# Design review: a minibinder against acylphosphatase

The starting design was a helical minibinder of 90 residues, modelled against acylphosphatase, a small enzyme that hydrolyses acyl phosphates.

Target sequence: MKRVRVFVQGRVQGVFFRAHTRQAALGFNVHGWVRNLPDGRVEALFEGKQRNVEAMVDWCRRGPSHAVVEQLTVLDEPCTGEVADFIIRYE

Starting binder sequence: MMSLKEKMEYQIKNYQDDELTETIKALDRKTLVEAFKVSMKARGFTDDEIEKLVKDYSNESLAMSIVEGLKDAYVAGKFKVLNKVIKILQ

The two are predicted to dock like this:
Amino acid sequence: MKRVRVFVQGRVQGVFFRAHTRQAALGFNVHGWVRNLPDGRVEALFEGKQRNVEAMVDWCRRGPSHAVVEQLTVLDEPCTGEVADFIIRYE
Amino acid sequence: MMSLKEKMEYQIKNYQDDELTETIKALDRKTLVEAFKVSMKARGFTDDEIEKLVKDYSNESLAMSIVEGLKDAYVAGKFKVLNKVIKILQ
Repeated sequence: MKRVRVFVQGRVQGVFFRAHTRQAALGFNVHGWVRNLPDGRVEALFEGKQRNVEAMVDWCRRGPSHAVVEQLTVLDEPCTGEVADFIIRYE
Repeated sequence: MMSLKEKMEYQIKNYQDDELTETIKALDRKTLVEAFKVSMKARGFTDDEIEKLVKDYSNESLAMSIVEGLKDAYVAGKFKVLNKVIKILQ
């Protein structure tokens, strides 16, 4: 089991990044959430089997076709198992 | 009777994204593109990038992106951008 927090910088809002992230996460059987930050970044949490979480991180490096990902920050976190689905969040 | 602005603010506050999208996508494409461009410029997209998106996006996709932008601006307290986009949609 692996848990990561991801910050995506670039031109990444308004191009359905969150919806495509959820779609990809469901396909990889990864749990967590994704949200837009006020500073223009996308923040996501991924928890699941290590191989699947790594695939999600790799997916985020490109994002959806109209996104321009300039930087990806990945922070490891201790697994909690507290998240059972993949949702789009609003703060 | 609620104004369009009041209706949009209510729907954003009450998470009625589908209803707001249905209302907005019924507007003519020229209006949708104008609002979309304002929204995407505020997100840092260049004019060339925005034109490519416009060529690829249906009225529904334009409306969905505009609604996402209105909600994000409302939650973030970015009312200058929010009000500018709403003014175009009225």

The binder sat over the target loop running from V12 to F16. From helix 3, binder M40 and R43 lay against target G14, with R43 also reaching Q13. Binder F45, in the following loop, rested on target R11 and V15. In helix 4, binder E49 formed a salt bridge with target R11, L53 touched target V15 and H66, and D56 hydrogen bonded to that histidine.

Target F16 was surrounded by binder Y57, in a loop, and by S61, M64, S65 and E68 of helix 5. Binder E68 and D72 paired with target R18, K71 lay against target Y90, and A76 and K78 met target P38.

All structures here were predicted by computation, and every outcome was calculated from the modelled interface rather than measured. Each variant made one change to the baseline, meaning the best design up to that point, and was compared with it.

## Y57F

Removing the hydroxyl from binder Y57, in the loop between helices 4 and 5, gave a predicted gain. The tyrosine had contacted only target F16, whereas phenylalanine reached both F16 and H66. The less polar ring probably settled more easily against these aromatic side chains. Y57F entered the baseline.

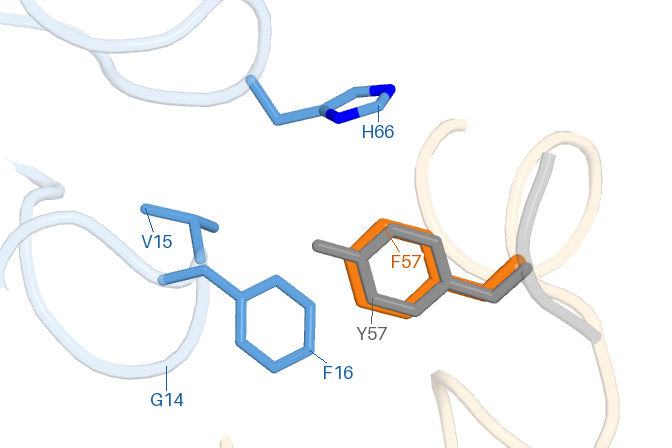
Binder Y57F, with the old side chain in gray, the new one in orange and target G14, V15, F16 and H66 in blue. Throughout, dashed lines are the polar contacts of just the one model drawn; the description keeps to bonds found in a majority of the models.

## R43Q

The R43Q change in binder helix 3 produced a large predicted loss. Arginine had lain along target Q13 and G14, while glutamine still touched Q13 and made a hydrogen bond to the G14 backbone. Those contacts did not explain so large an effect, though the length or charge of arginine may have mattered. The baseline kept R43.

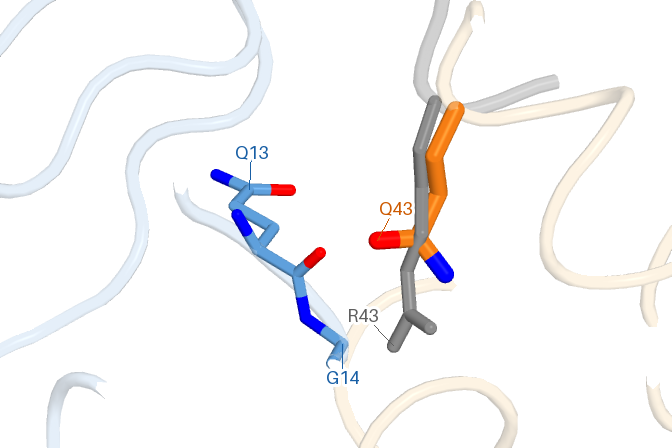
Binder R43Q beside target Q13 and G14.

## F57R

A large predicted loss followed when binder F57 became arginine. The ring had packed against target F16 and H66, but the variant could not be placed on the target with confidence. A flexible, charged side chain was presumably a poor substitute in this aromatic patch, and F57 stayed.

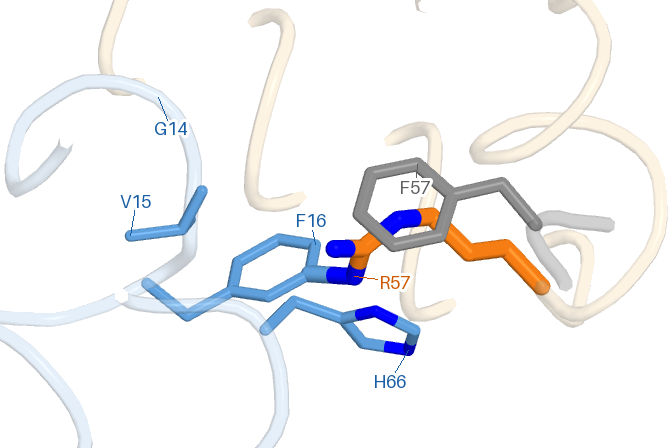
Binder F57R with target G14, V15, F16 and H66.

## E49F

Phenylalanine in place of binder E49, in helix 4, caused a large predicted loss. Glutamate had rested against target R11 and formed a salt bridge with it, and the variant had no reliable pose from which to read new contacts. Removing the arginine's charge partner, adding bulk, or both could have been responsible. E49 was retained.

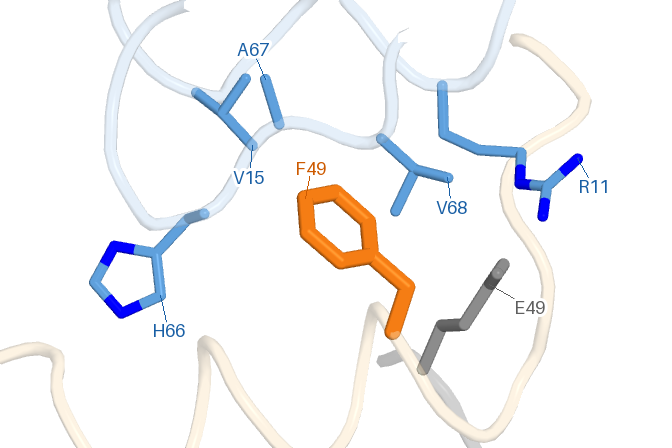
Binder E49F, laid onto the earlier design's pose, with target R11, V15, H66, A67 and V68.

## K71E

Reversing the charge in binder helix 5 with K71E led to a predicted loss. Both side chains touched target Y90, but in the variant binder E68 no longer packed against target F16. Another carboxylate close to binder E68 and D72 may have crowded negative charge together while offering little to the tyrosine ring. The change was set aside.

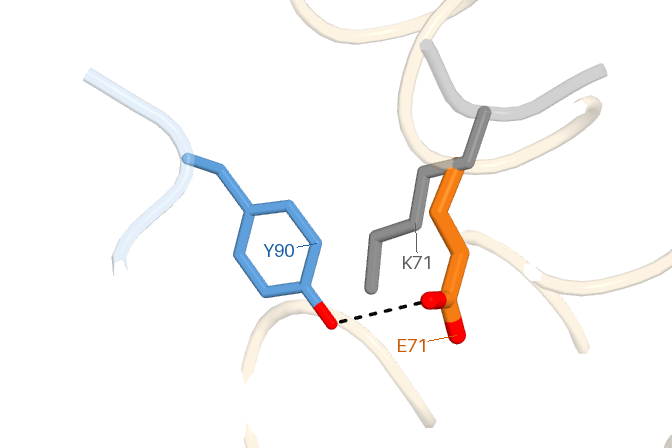
Binder K71E next to target Y90.

## F45D

F45D, in the binder loop after helix 3, came out as a large predicted loss. Phenylalanine had covered target R11 and V15, and with aspartate the binder's placement became uncertain. An acid near an arginine can look attractive, but this short side chain probably could not replace the broad surface of a ring. The baseline was unchanged.

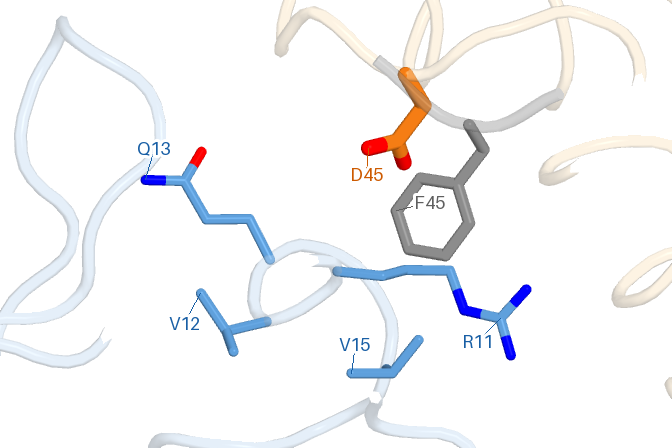
Binder F45D with target R11, V12, Q13 and V15.

## S65W

Enlarging binder S65 to tryptophan in helix 5 brought a large predicted loss. Serine had hydrogen bonded to the backbone of target G14 while touching F16, and no dependable arrangement emerged for the variant. The helix ran close to the target loop here, so an indole probably lacked room, besides removing the bonding hydroxyl. S65 remained.

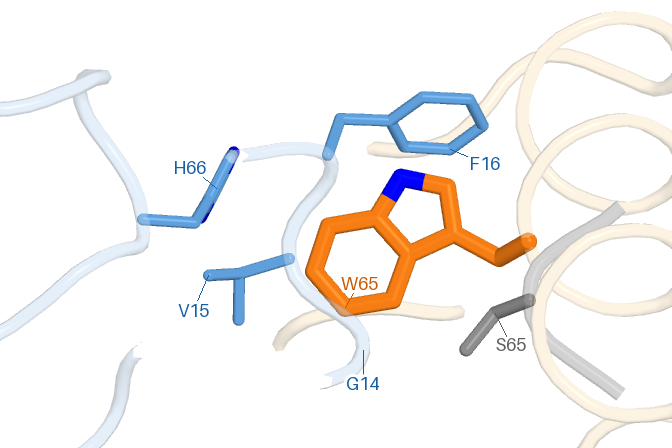
Binder S65W with target G14, V15, F16 and H66.

## F57A

Trimming binder loop residue F57 to alanine resulted in a large predicted loss. The baseline ring had met target F16 and H66, whereas the variant's contacts could not be assigned reliably. Alanine added neither charge nor bulk, which suggested that the missing ring was itself the problem. F57 was kept.

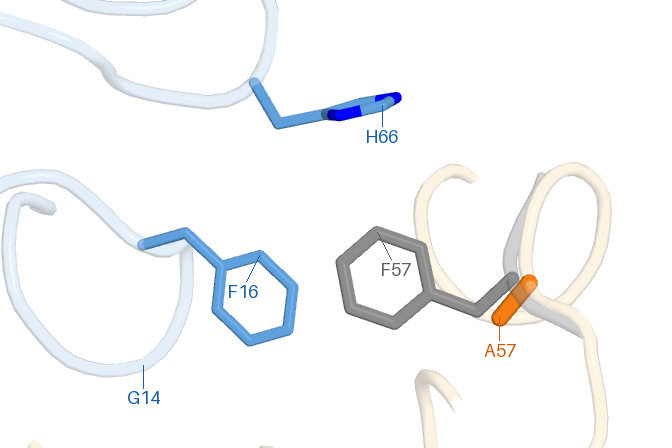
Binder F57A, superimposed on the earlier design's pose, with target G14, F16 and H66.

## E68F

The predicted loss was large for E68F, in binder helix 5. Glutamate had touched target F16 and formed a salt bridge with R18, and the variant gave no trustworthy pose. A phenyl ring might in principle pack with F16, but it could not supply the negative charge that R18 appeared to favor. The change was dropped.

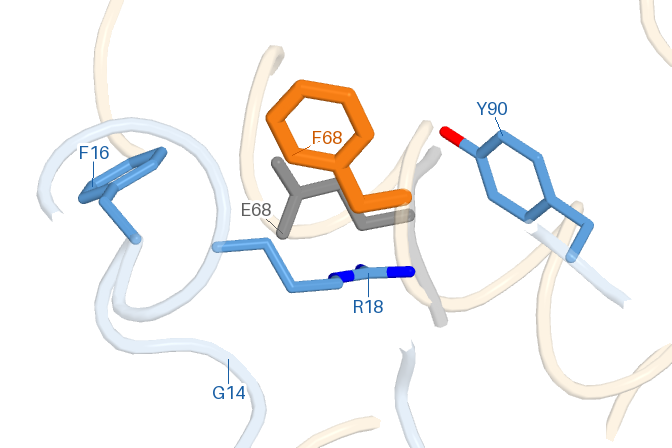
Binder E68F with target G14, F16, R18 and Y90.

## F45V

Valine at binder loop position 45 gave a large predicted loss. Where phenylalanine had lain across target R11 and V15, the variant left the interface poorly defined. Hydrophobic character alone seemed insufficient, probably because a short, branched side chain lacks the reach and flat face of a ring. F45V was not carried forward.

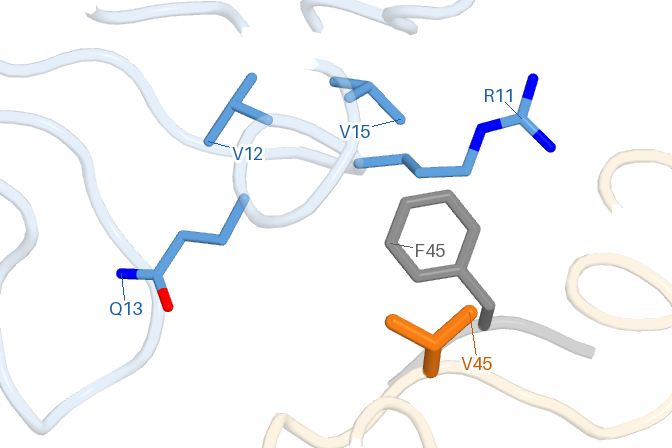
Binder F45V near target R11, V12, Q13 and V15.

## F57S

Changing binder F57 to serine led to a large predicted loss. The loop gave up the ring that had contacted target F16 and H66, and the complex was no longer confidently modelled. Together with the arginine and alanine variants, this pointed to a need for aromatic packing here. The baseline retained F57.

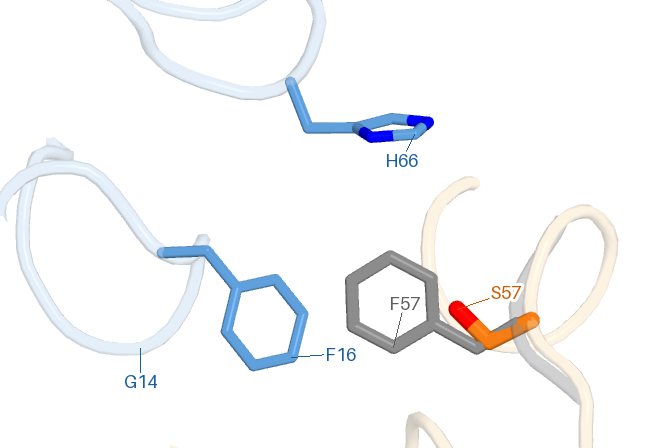
Binder F57S, laid onto the earlier design's pose, with target G14, F16 and H66.

## E68W

With tryptophan replacing binder E68, the design suffered a large predicted loss. The helix 5 glutamate had contacted target F16 and paired with R18, but the position of the variant was too uncertain to interpret. As with phenylalanine, extra aromatic surface apparently did not make up for the salt bridge, and it may have crowded the site. E68 stayed.

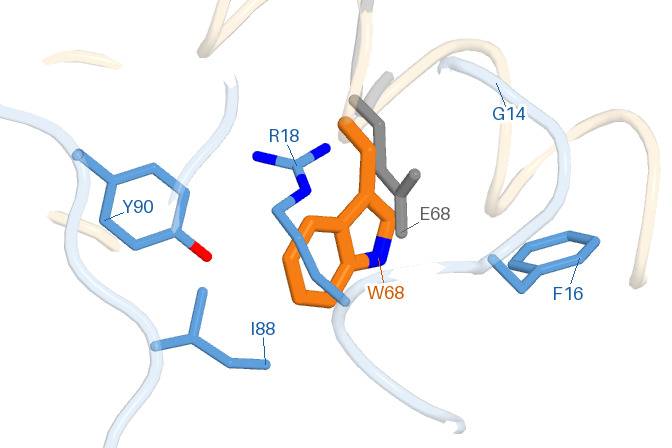
Binder E68W with target G14, F16, R18, I88 and Y90.

## E68P

Proline at binder position 68 also meant a large predicted loss. It removed the side chain that had met target F16 and R18, and no reliable pose was found. Proline lacks the backbone NH used in helical hydrogen bonding, so distortion of helix 5 may have compounded the missing charge. The baseline did not change.

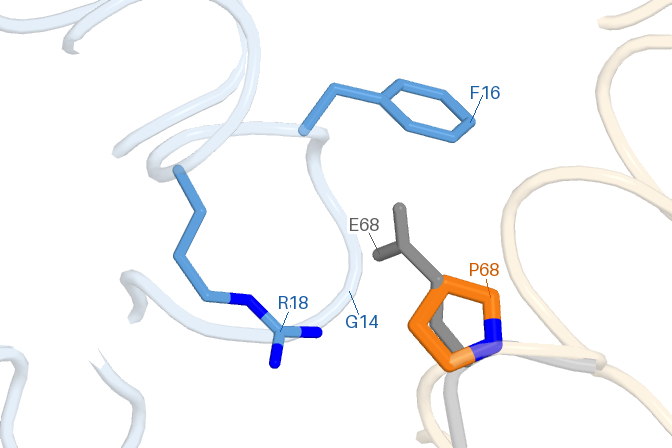
Binder E68P, superimposed on the earlier design's pose, with target G14, F16 and R18.

## F45Y

Adding a hydroxyl to binder loop residue F45 yielded a predicted gain. Tyrosine kept the packing against target R11, gave up the contact with V15 and hydrogen bonded to the backbone of Q13. The backbone of neighboring binder G44 also gained a hydrogen bond to target R11. The likely benefit was that the ring remained while the new polar contacts secured the loop. F45Y joined Y57F in the baseline.

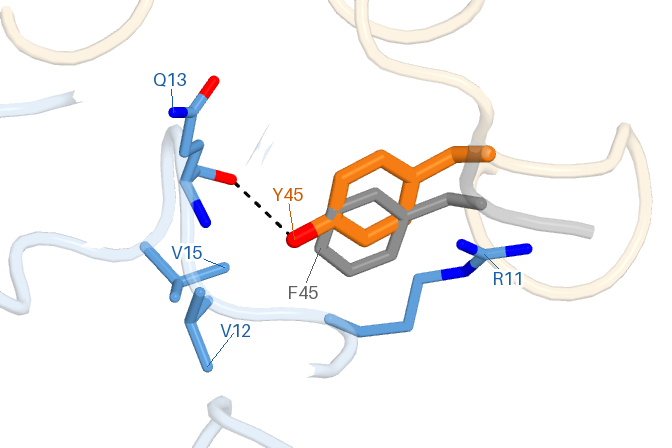
Binder F45Y with target R11, V12, Q13 and V15.

## K71I

A predicted gain came from K71I in binder helix 5. Isoleucine lay against target Y90, as lysine had, and hydrogen bonds appeared elsewhere, from binder Y15 to target E91 and from binder D17 to target Y90. A compact, nonpolar side chain may have seated the end of the target chain better than either lysine or glutamate did.

Binder E68 lost its packing against target F16, just as it had with K71E, so that contact alone could not account for the opposite outcomes. K71I was added to the baseline.

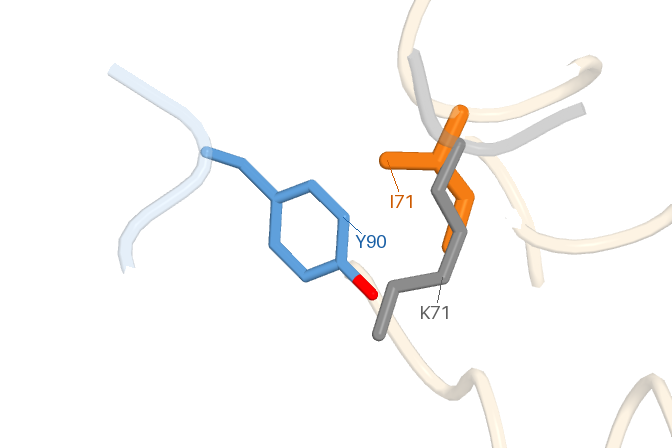
Binder K71I next to target Y90.

## D72N

Neutralizing binder D72 to asparagine, in helix 5, produced a predicted loss. Aspartate had formed a salt bridge with target R18 while touching and hydrogen bonding to N36. Asparagine preserved the N36 contacts and added a hydrogen bond to target Q13, and binder S65 gained packing against target G14, but the salt bridge was gone. Because the side chains are so alike in shape, the charge seemed to be worth more than the added contacts. D72 was kept.

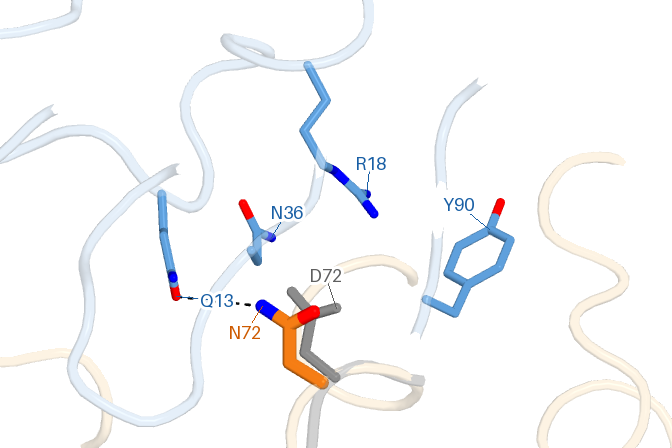
Binder D72N with target Q13, R18, N36 and Y90.

## Y45F

Returning binder Y45 to phenylalanine, now with I71 present, gave a predicted loss. The ring stayed on target R11 and recovered its contact with V15, but the hydrogen bond to the Q13 backbone disappeared, as did the one from binder G44 to target R11. This mirrored F45Y and supported the view that the polar contacts outweighed packing against V15. Y45 remained in the baseline.

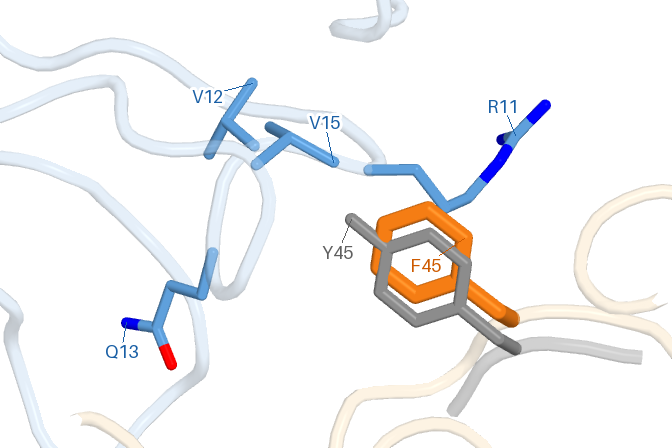
Binder Y45F with target R11, V12, Q13 and V15.

## S61Q

The S61Q change in binder helix 5 left the prediction essentially unchanged. Serine and glutamine both touched target F16, and no other contact differed. The position apparently had room for a longer polar side chain but drew no benefit from it, so the baseline kept S61.

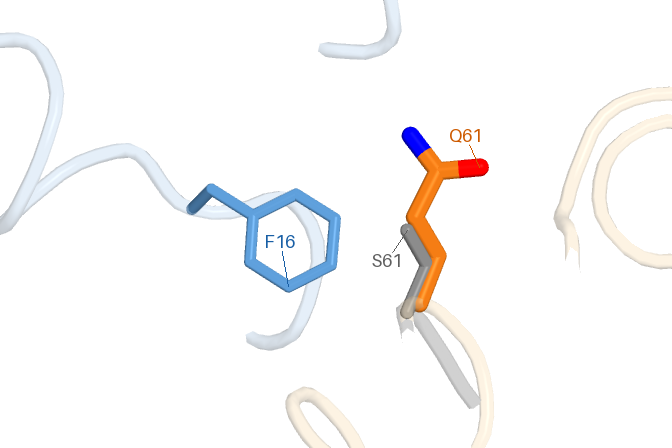
Binder S61Q beside target F16.

## Y57F, F45Y and K71I together

The best design of the series carried Y57F, F45Y and K71I. It showed a large predicted gain over the start, and its interface was modelled with confidence.

Final binder sequence: MMSLKEKMEYQIKNYQDDELTETIKALDRKTLVEAFKVSMKARGYTDDEIEKLVKDFSNESLAMSIVEGLIDAYVAGKFKVLNKVIKILQ

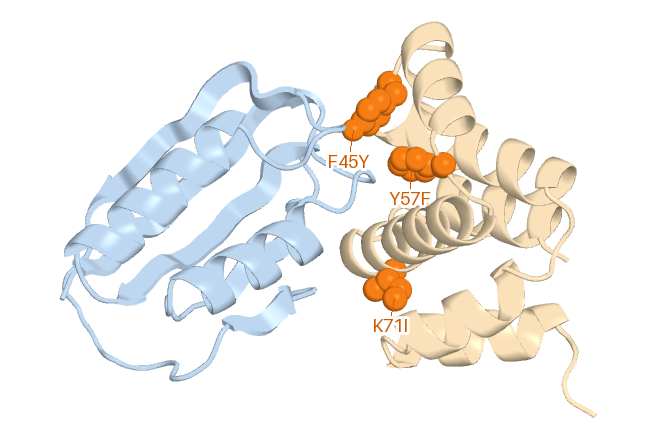
The whole final complex, with the target in pale blue, the binder in pale orange and the side chains that differ from the start as orange spheres.

## What the predictions favored

The predictions favored an aromatic ring at binder loop positions 45 and 57, with polarity matched to the surroundings. Phenylalanine did best at 57, against target F16 and H66. Tyrosine did best at 45, where it could rest on target R11 and hydrogen bond to the Q13 backbone. The same hydroxyl was thus a cost at one site and a benefit at the other, and every nonaromatic replacement tried at either brought a large predicted loss.

Acidic side chains were favored opposite the target's arginines, with binder E49 facing R11 and binder E68 and D72 facing R18. Along target Q13 and G14, arginine was preferred to glutamine at binder position 43, and the small, hydrogen bonding serine was preferred to tryptophan at 65. Against target Y90, nonpolar isoleucine at binder position 71 did better than either charged residue, while position 61 accepted serine or glutamine. Binder Y15, D17, M40, G44, L53, D56, M64, V75, A76 and K78 also contacted the target in the final model, but their preferences went untested.

The predictions argued against shrinking the loop rings, trading salt bridges for aromatic bulk or neutral hydrogen bonds, crowding the close approach to target G14, and placing proline at binder position 68. Each predicted gain refined an existing contact while leaving the rings and the charge pairs in place.